Changes to an antibody Fv modelled against IscX

A helical lysine lies at the centre of the modelled binding site on the bacterial FeS assembly protein IscX. Its long hydrocarbon stem offers a surface for packing, and its charged tip a partner for acidic side chains. All structures and outcomes here are computed predictions, with no affinity measurements behind them.

Target sequence: MKWTDVRDIAIELVESKPDVDPLTVRFTDLQEWVMALPGFEDEQERCNEKILEAIQMMWIDERD

Starting Fv: VH: QVQLQQSGPRLVRPSQTLSLTCAISGDSISAQYRWWSWIRQSPSRGLEWLGRTVPYLSGSNDYAVSVKSRITVNPDTSRNQFTLQLNSVTPEDTALYYCARDDMVIIVFGFDYWGQGTLVTVSS VL: QSALTQPASVSGSPGQSITISCTGTSSDVGRFAYFSWYQQHPDKAPKVLLYDVSKRPSGVSSRFSGSKSGNTASLTISGLQAEDQADYHCSSDGSDNTDVFGGGTKLTVL

Structure prediction before any mutation:
């Protein structure tokens, strides 16, 4: 699972962080949580704000 | 199929505002995970990304440092289009201007659809 | 100056392979994590050939391939054809959520 797998990442966050409101998340925390996900295998340098924004929005969509 | 159709004036005088419009068909400007950009091209500079609007994120916008003080990109959801405004133009702003779409889920960081281009000359 | 450096021109004969390089110039101006390539024929808008270094959109020939080493991306065109004569542009992620382009490469097919 890599940074560009936005939907797969969001599904994992719904399962691992059910009590977190995605609208309140700090992007530095989001980056750490994604990198700690089981099966995540990508470089920190490939993370950027555009990807984190997309993950956040997909996380909201998948939660609902 | 997605098409981006550009319109706007071809001649602008120095110190005025350059305004261009990009009309979208076959897609929605408010569609999720789409970013809408303006890019220009000149013989001396090649392609230069200017900025984007991201309407589904409450109008979040990003701009190139070189034009950030003069540029505005605005969505118009009712007309399914977006505009470029570049203030205080000089002859160095003479270029072929393109609008383009970026899809942040399927073709990540790739401009997959482009407008036809509008050659804008800044001259007295 | 461009944040990405490309050779101004390259040439090749039909059937040969050619490679066009694209190098990030400084970490101050770009992150250079994602690279895309565009083909542009005269009087036409650019068309995406590759994204995320090596991925091809549907409809793009497998003759176009991409790779990356450090801050240098490479576009390889195998089995060169006359229709490949065009300008080629690379793009990458810039600083502060921006995008950057190279200066472009003119490919001549002799």
């Amino acid at each position: 699972m890599k940074w560009t797998d936005v939907r797969d990442i969001a599904i994992e966050l719904v399962e691992s962080k059910p009590d977190v409101d995605p609208l309140t998340v700090r992007f530095t925390d989001l980056q750490e949580w994604v990198m700690a996900l089981p099966g995540f295998e990508d470089e920190q340098e490939r993370c950027n704000e555009k990807i984190l924004e997309a993950i956040q929005m997909m996380w909201i969509d998948e939660r609902d | 199929q997605v098409q981006l159709q550009q319109s706007g004036p071809r001649l602008v005088r120095p110190s005025q505002t350059l305004s261009l419009t990009c009309a979208i068909s076959g897609d929605s400007i408010s569609a999720q995970y789409r970013w809408w950009s303006w890019i220009r091209q000149s013989p001396s500079r090649g392609l230069e990304w200017l900025g984007r609007t991201v309407p589904y994120l409450s109008g979040s916008n990003d701009y190139a440092v070189s034009v950030k003080s003069r540029i505005t990109v605005n969505p118009d959801t009712s007309r399914n289009q977006f505009t470029l405004q570049l203030n205080s133009v000089t002859p160095e702003d003479t270029a072929l201007y393109y609008c383009a779409r970026d899809d942040m889920v399927i073709i990540v960081f790739g401009f997959d659809y482009w407008g036809q281009g509008t050659l804008v000359t800044v001259s007295s | 100056q461009s944040a990405l450096t490309q050779p101004a021109s390259v040439s090749g004969s039909p059937g040969q392979s050619i490679t066009i390089s694209c190098t990030g110039t400084s970490s101050d101006v770009g992150r250079f994590a994602y690279f895309s390539w565009y083909q542009q024929h005269p009087d036409k808008a650019p068309k995406v050939l590759l994204y995320d270094v090596s991925k091809r959109p549907s409809g793009v020939s497998s003759r176009f391939s991409g790779s990356k080493s450090g801050n240098t991306a490479s576009l390889t065109i195998s089995g060169l054809q006359a229709e490949d004569q065009a300008d080629y542009h690379c793009s990458s992620d810039g600083s502060d959520n921006t995008d950057v382009f190279g200066g472009g490469t003119k490919l001549t097919v002799l």

Each chain is numbered sequentially, without an antibody numbering scheme. Binder residues are marked VH or VL, and unmarked residues belong to IscX. At the start, the central lysine, K50, is surrounded by VH W35, VH R52, VH M104, VH F109 and VL N97, and forms a salt bridge with VL D99. To one side, VL meets R46, and to the other, VH follows the helix towards M57 and D61.

Mutant 1. VH V108L lengthens a CDR-H3 valine that rests against T4. The modelled interaction is about as strong as before, so the starting design is kept. Leucine also lies against T4, suggesting that this spot has room for an extra carbon but gains little from it.

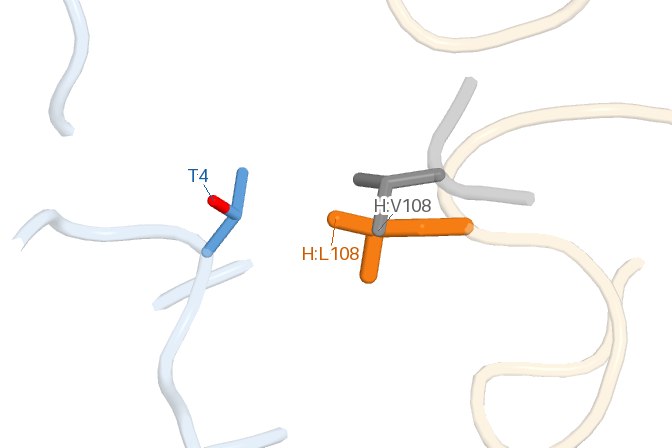
VH V108L beside T4, with the old side chain in gray, the new one in orange and the target in blue. Only one of the repeated predictions is pictured each time, with dashes for its possible hydrogen bonds; a bond that most other predictions lack is treated as absent in the text.

Mutant 2. VL Y34T replaces a CDR-L1 tyrosine that packs against T4, R46 and I51 and hydrogen bonds to the R46 backbone. The change is predicted to be damaging and is not kept. The mutant cannot be placed reliably on the target, so its contacts are unknown. Threonine retains a hydroxyl but is probably too short to span the same surface.

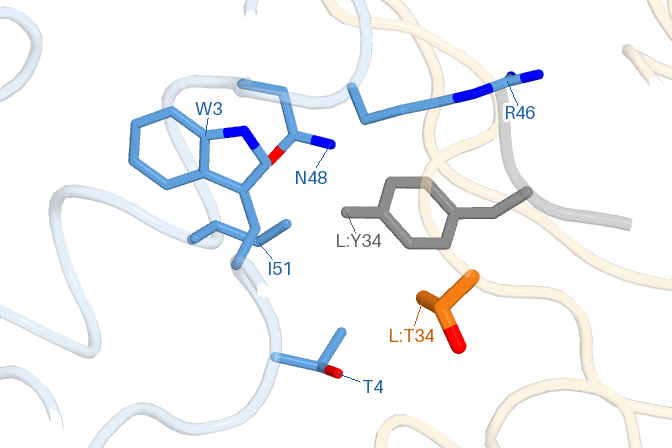
VL Y34T with target residues W3, T4, R46, N48 and I51.

Mutant 3. VL A33N puts an amide in CDR-L1, where alanine touches R46 and hydrogen bonds to it through its own backbone. The modelled interface improves, making this the best design so far. Asparagine preserves both interactions and adds a hydrogen bond to the E45 backbone, while VH W35 reaches A54 and VH M104 reaches I51. A short polar side chain plausibly suits this accessible stretch of target backbone, although the added packing may also contribute.

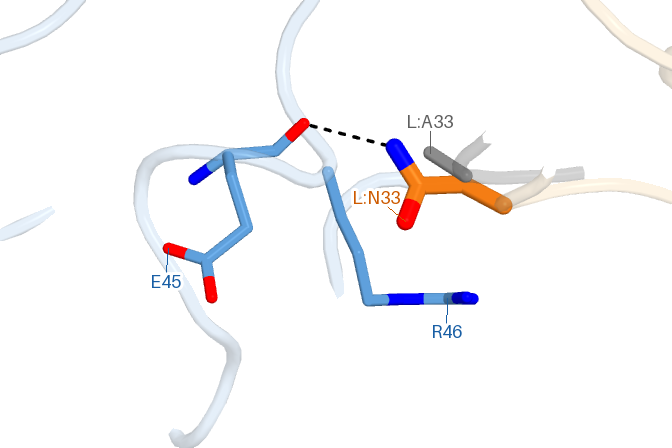
VL A33N with target residues E45 and R46.

Mutant 4. VL Y34F removes just the hydroxyl from the tyrosine that lies across T4, R46 and I51 and bonds to the R46 backbone. The modelled interaction gets much weaker, and tyrosine stays. No dependable bound structure emerges. Because phenylalanine retains the ring, the result points to the hydroxyl, and probably its hydrogen bond, as an important anchor.

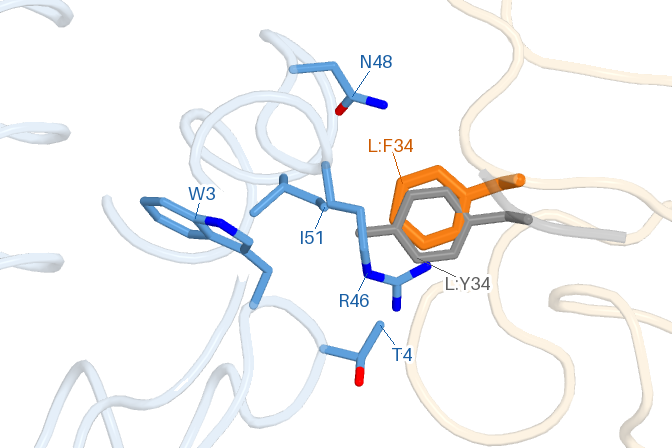
VL Y34F with target residues W3, T4, R46, N48 and I51.

Mutant 5. VH S60Y enlarges a CDR-H2 serine that grazes E53, and VL R31H replaces a CDR-L1 arginine that hydrogen bonds to the backbone of E45 and C47. Together they are expected to reduce affinity, and neither is kept. Tyrosine packs against E53 and hydrogen bonds to it, but histidine finds no lasting contact, and VH L57 leaves M57. Losing the long reach of arginine is a plausible cause, though the two effects are not separated here.

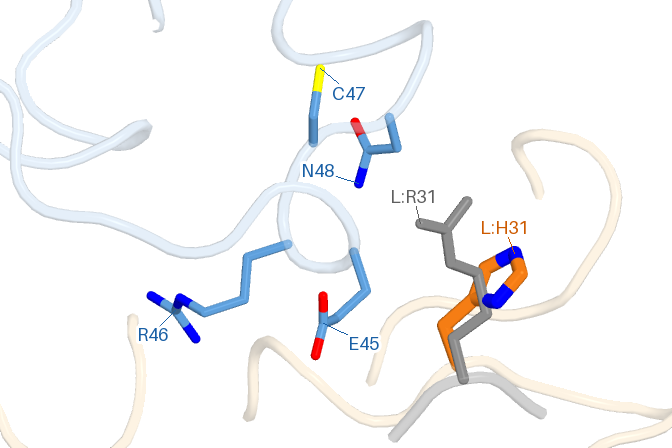
VL R31H with target residues E45, R46, C47 and N48.

Mutant 6. VH Q32A and VH W35Y both alter CDR-H1. In the best design so far, the glutamine only brushes M57 and D61, while the tryptophan covers K50, E53 and A54. The modelled interaction gets much stronger, and both changes are carried forward. Alanine sits against D61, and tyrosine packs against K50 and M57 while hydrogen bonding to E53 and the K50 backbone. Nearby, VH Y56 reaches I60, and VH Y33 gives up its M57 contact and its bond to D61. Smaller side chains and a well-placed hydroxyl may fit the helix better, but neither change can be credited alone.

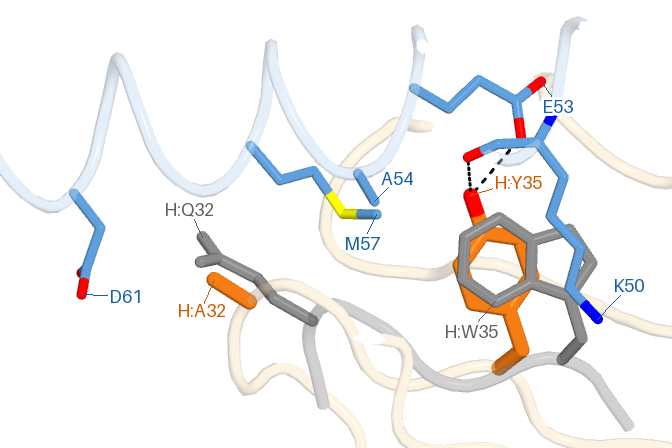
VH W35Y and VH Q32A with target residues K50, E53, A54, M57 and D61.

Mutant 7. VH R52S shortens a CDR-H2 arginine that lies against K50, positive charge close to positive charge. The modelled interface deteriorates, so arginine remains. Serine makes no consistent target contact, although VH V105 now meets V6. Any relief of repulsion seems to be outweighed by the loss of side-chain bulk.

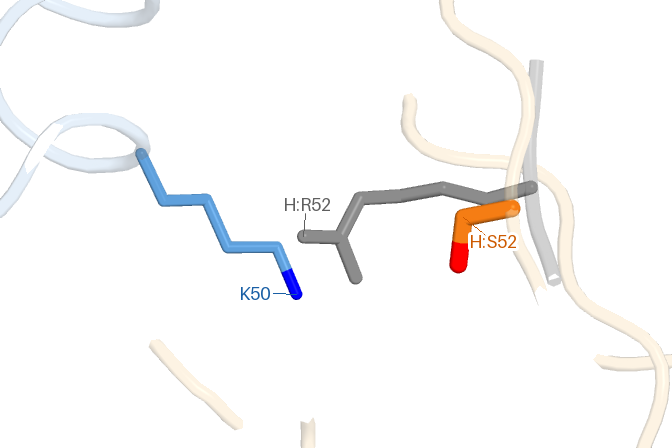
VH R52S with target residue K50.

Mutant 8. VH M104L introduces a branched side chain in CDR-H3, where methionine contacts K50, I51 and A54. This is expected to reduce affinity and is set aside. Leucine holds K50 and A54 but misses I51, and new hydrogen bonds from VH Y33 and VH Y56 to D61 do not compensate. The longer, flexible methionine probably follows the helix surface more closely.

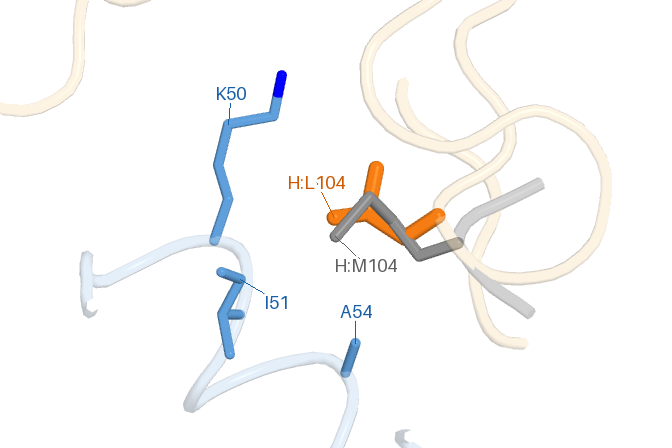
VH M104L with target residues K50, I51 and A54.

Mutant 9. VH M104V exchanges the same methionine, with its contacts to K50, I51 and A54, for a shorter hydrophobic residue. The modelled interaction gets weaker, and methionine is retained. Valine likewise touches K50 and A54 without I51, and VH R52 no longer packs against K50. The leucine and valine results suggest that this position needs reach as well as hydrophobicity.

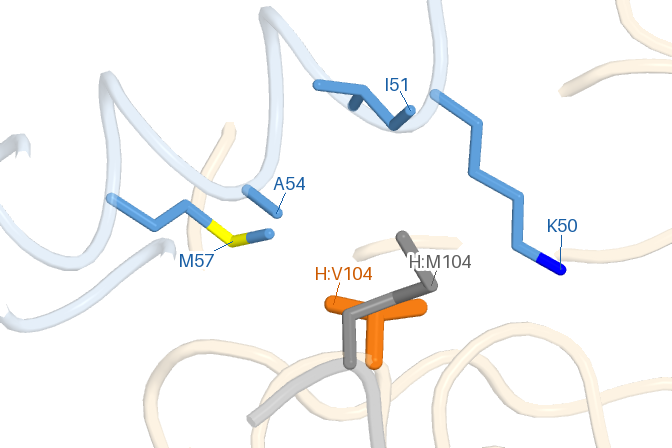
VH M104V with target residues K50, I51, A54 and M57.

Mutant 10. VH R52T replaces the arginine lying against K50, while VL D93A removes a CDR-L3 carboxylate in marginal contact with N48. The pair is predicted to be severely damaging and is dropped. Neither new residue engages the target steadily. Despite some contacts gained elsewhere, VH Y35 and VH V54 lose M57, and VH Y56 loses I60. The original residues may help support neighbouring loops, but the share due to each is unknown.

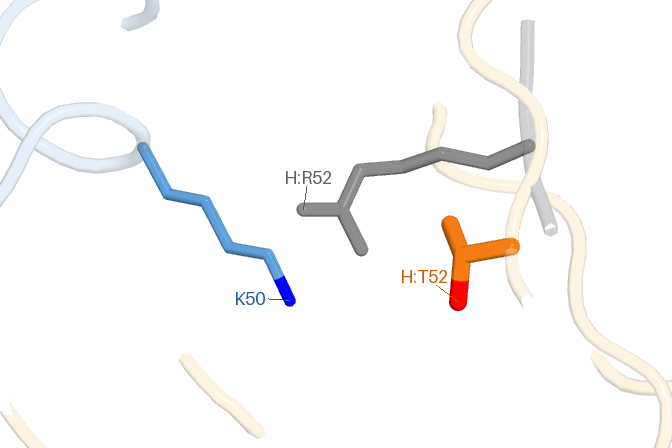
VH R52T with target residue K50.

Mutant 11. VH Y33G removes a CDR-H1 side chain whose remaining contact is with M58. The change is predicted to be advantageous, and this mutant becomes the best design so far. Glycine only skims M57 and M58, while VL N97 gains a hydrogen bond to E53. The local contacts do not explain the gain; less bulk or greater backbone freedom may let the Fv settle better on the helix.

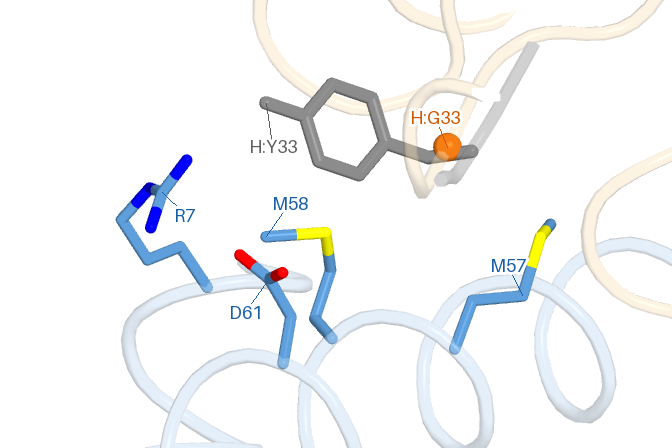
VH Y33G with target residues R7, M57, M58 and D61.

Mutant 12. VH Y35L replaces the tyrosine that packs against K50 and M57 and bonds to E53 and the K50 backbone. It comes with VH D102W, at a CDR-H3 aspartate that forms a salt bridge with K50. The modelled interface deteriorates sharply, and both changes are discarded. Leucine and tryptophan each touch K50, but those polar interactions vanish, and VH F109 loses contact with the lysine. Hydrophobic contact alone appears to be a poor substitute for polar partners here, though either change could dominate.

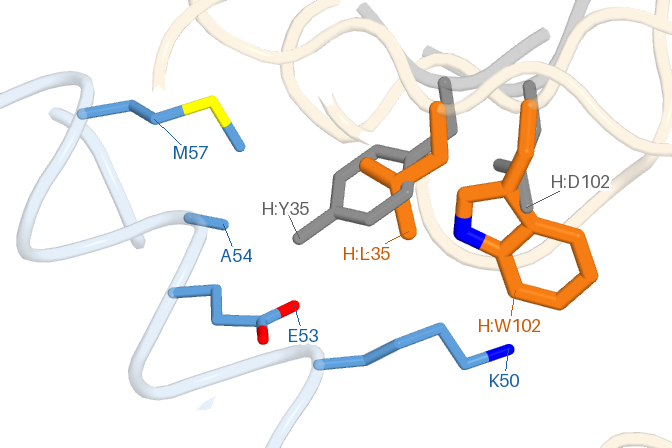
VH Y35L and VH D102W with target residues K50, E53, A54 and M57.

Mutant 13. VH V108L, at the valine touching T4, is combined with VL Y34Q, at the tyrosine that spans T4, R46 and I51 and bonds to the R46 backbone. A large reduction in affinity is expected, and the pair is not kept. Leucine still meets T4, whereas glutamine scarcely reaches the tyrosine's partners and lacks its hydrogen bond. Since VH V108L alone is neutral in the starting design, the loss of tyrosine is the likelier cause.

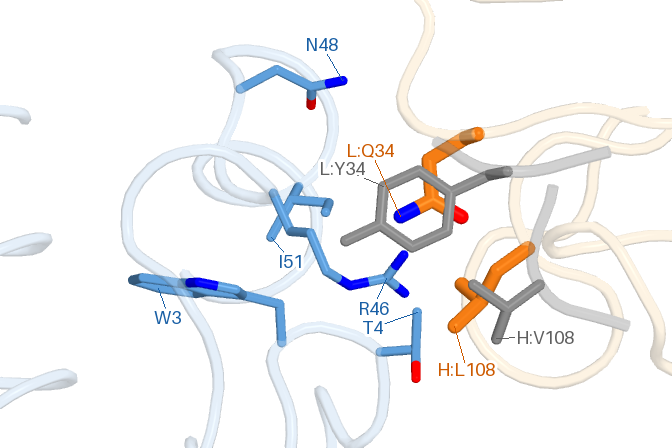
VL Y34Q and VH V108L with target residues W3, T4, R46, N48 and I51.

Mutant 14. VH S60Y, at the serine grazing E53, is paired with VL N33D, at an asparagine that by now simply rests against R46. The combination is predicted to be tolerated without clear benefit, and the best design so far stands. Tyrosine packs against E53 and hydrogen bonds to Q56, while aspartate bonds to R46 through its backbone and forms no salt bridge. VH L57 loses E53, so gains and losses may roughly cancel.

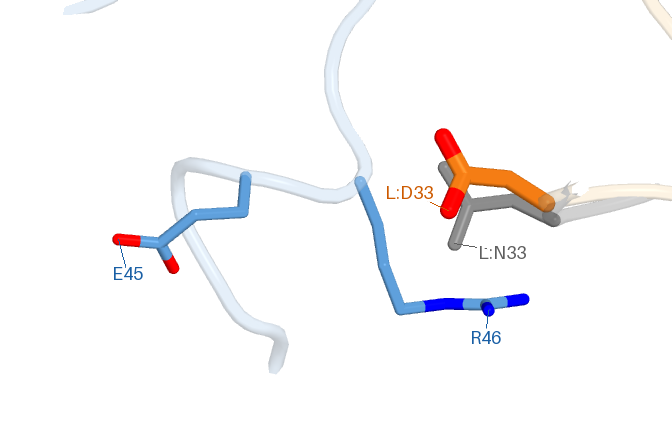
VL N33D with target residues E45 and R46.

Mutant 15. VH R52L substitutes an uncharged side chain for the arginine packed beside K50. Predicted affinity is essentially unchanged, and arginine is kept. Leucine removes the close pairing of like charges but has no persistent target contact. Serine also lacks such contact and is predicted to be damaging, so the useful property may be enough bulk to support the surrounding binder residues.

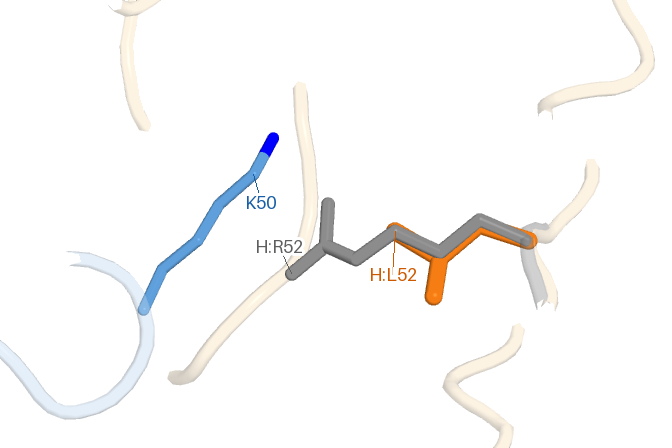
VH R52L with target residue K50.

Mutant 16. VH Y56I alters a CDR-H2 tyrosine lying over M57 and I60, and VH M104Y alters the methionine on K50, I51 and A54. The modelled interaction gets weaker, so neither is carried forward. Isoleucine retains M57 but loses I60, while the new tyrosine keeps the methionine's partners and adds a hydrogen bond to K50. The cost may come from uncovering I60 or from fitting a rigid ring into CDR-H3; this mutant cannot distinguish them.

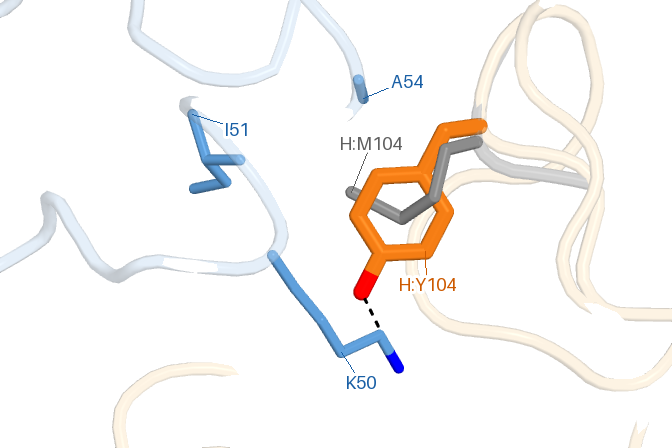
VH M104Y with target residues K50, I51 and A54.

Mutant 17. VL N97D adds a negative charge in CDR-L3, where asparagine touches E49 and K50 and hydrogen bonds to E53 and the K50 backbone. The modelled interaction holds about level, and the change is not adopted. Aspartate keeps the backbone bond and the E49 contact, now between like charges, but loses the E53 bond and the packing against K50. These contacts do not explain why it costs so little.

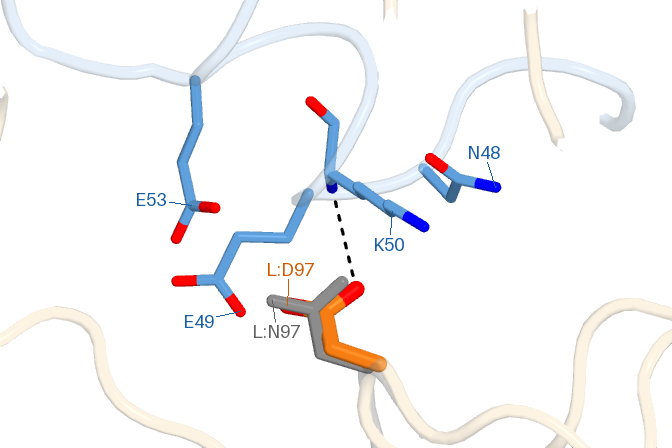
VL N97D with target residues N48, E49, K50 and E53.

Mutant 18. VL D99N neutralises a CDR-L3 aspartate that forms a salt bridge with K50. The change is predicted to be tolerated, with no gain, and aspartate stays. Asparagine has no stable target contact, and VL N97 loses its bond to E53. The salt bridge may be dispensable because VH D102 still offers K50 an opposite charge.

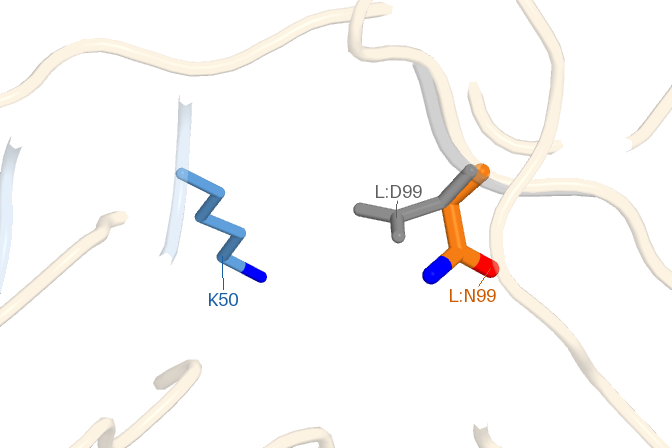
VL D99N with target residue K50.

The best design overall is mutant 11, which carries VH Q32A, VH Y33G, VH W35Y and VL A33N. Together these changes are expected to enhance affinity greatly over the start, and the interface is predicted with confidence.

Final Fv: VH: QVQLQQSGPRLVRPSQTLSLTCAISGDSISAAGRYWSWIRQSPSRGLEWLGRTVPYLSGSNDYAVSVKSRITVNPDTSRNQFTLQLNSVTPEDTALYYCARDDMVIIVFGFDYWGQGTLVTVSS VL: QSALTQPASVSGSPGQSITISCTGTSSDVGRFNYFSWYQQHPDKAPKVLLYDVSKRPSGVSSRFSGSKSGNTASLTISGLQAEDQADYHCSSDGSDNTDVFGGGTKLTVL

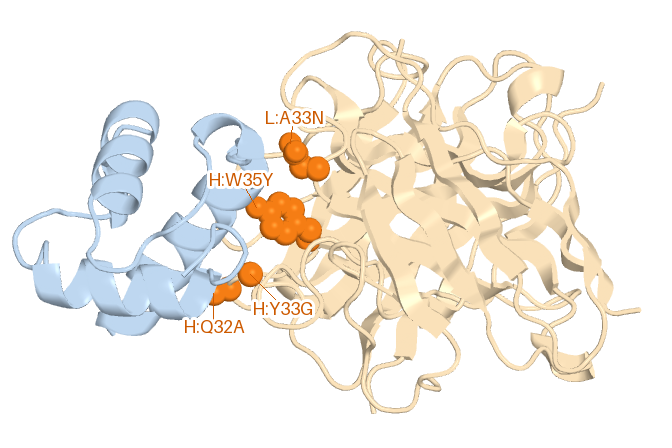
The whole final complex, with IscX in pale blue, the Fv in pale orange and the side chains that differ from the start as orange spheres.

The predictions favor a binder that surrounds K50 with both packing and polar partners. VH Y35 supplies a ring and hydrogen bonds to E53 and the K50 backbone, VH D102 supplies a negative charge, and VH F109 lies against K50 and I51. At VH 104, flexible methionine, which also reaches I51 and A54, is preferred to leucine or valine. VH 52 appears to need bulk more than charge, since arginine and leucine serve about equally. Either aspartate or asparagine is accepted at VL 97 and at VL 99.

Around R46, the models favor tyrosine at VL 34, with its ring across T4, R46 and I51 and a hydrogen bond to the target backbone, and a small polar residue such as asparagine at VL 33. Towards M57 and D61, they favor glycine at VH 33 and, in company with VH Y35, alanine at VH 32, while VH V54, VH Y56 and VH L57 cover the hydrophobic patch at M57 and I60. The changes to avoid, on these predictions, are removing the hydroxyl or ring of VL Y34, shortening VH M104, placing a small residue at VH 52, and trading VH Y35 and VH D102 together for hydrophobic side chains.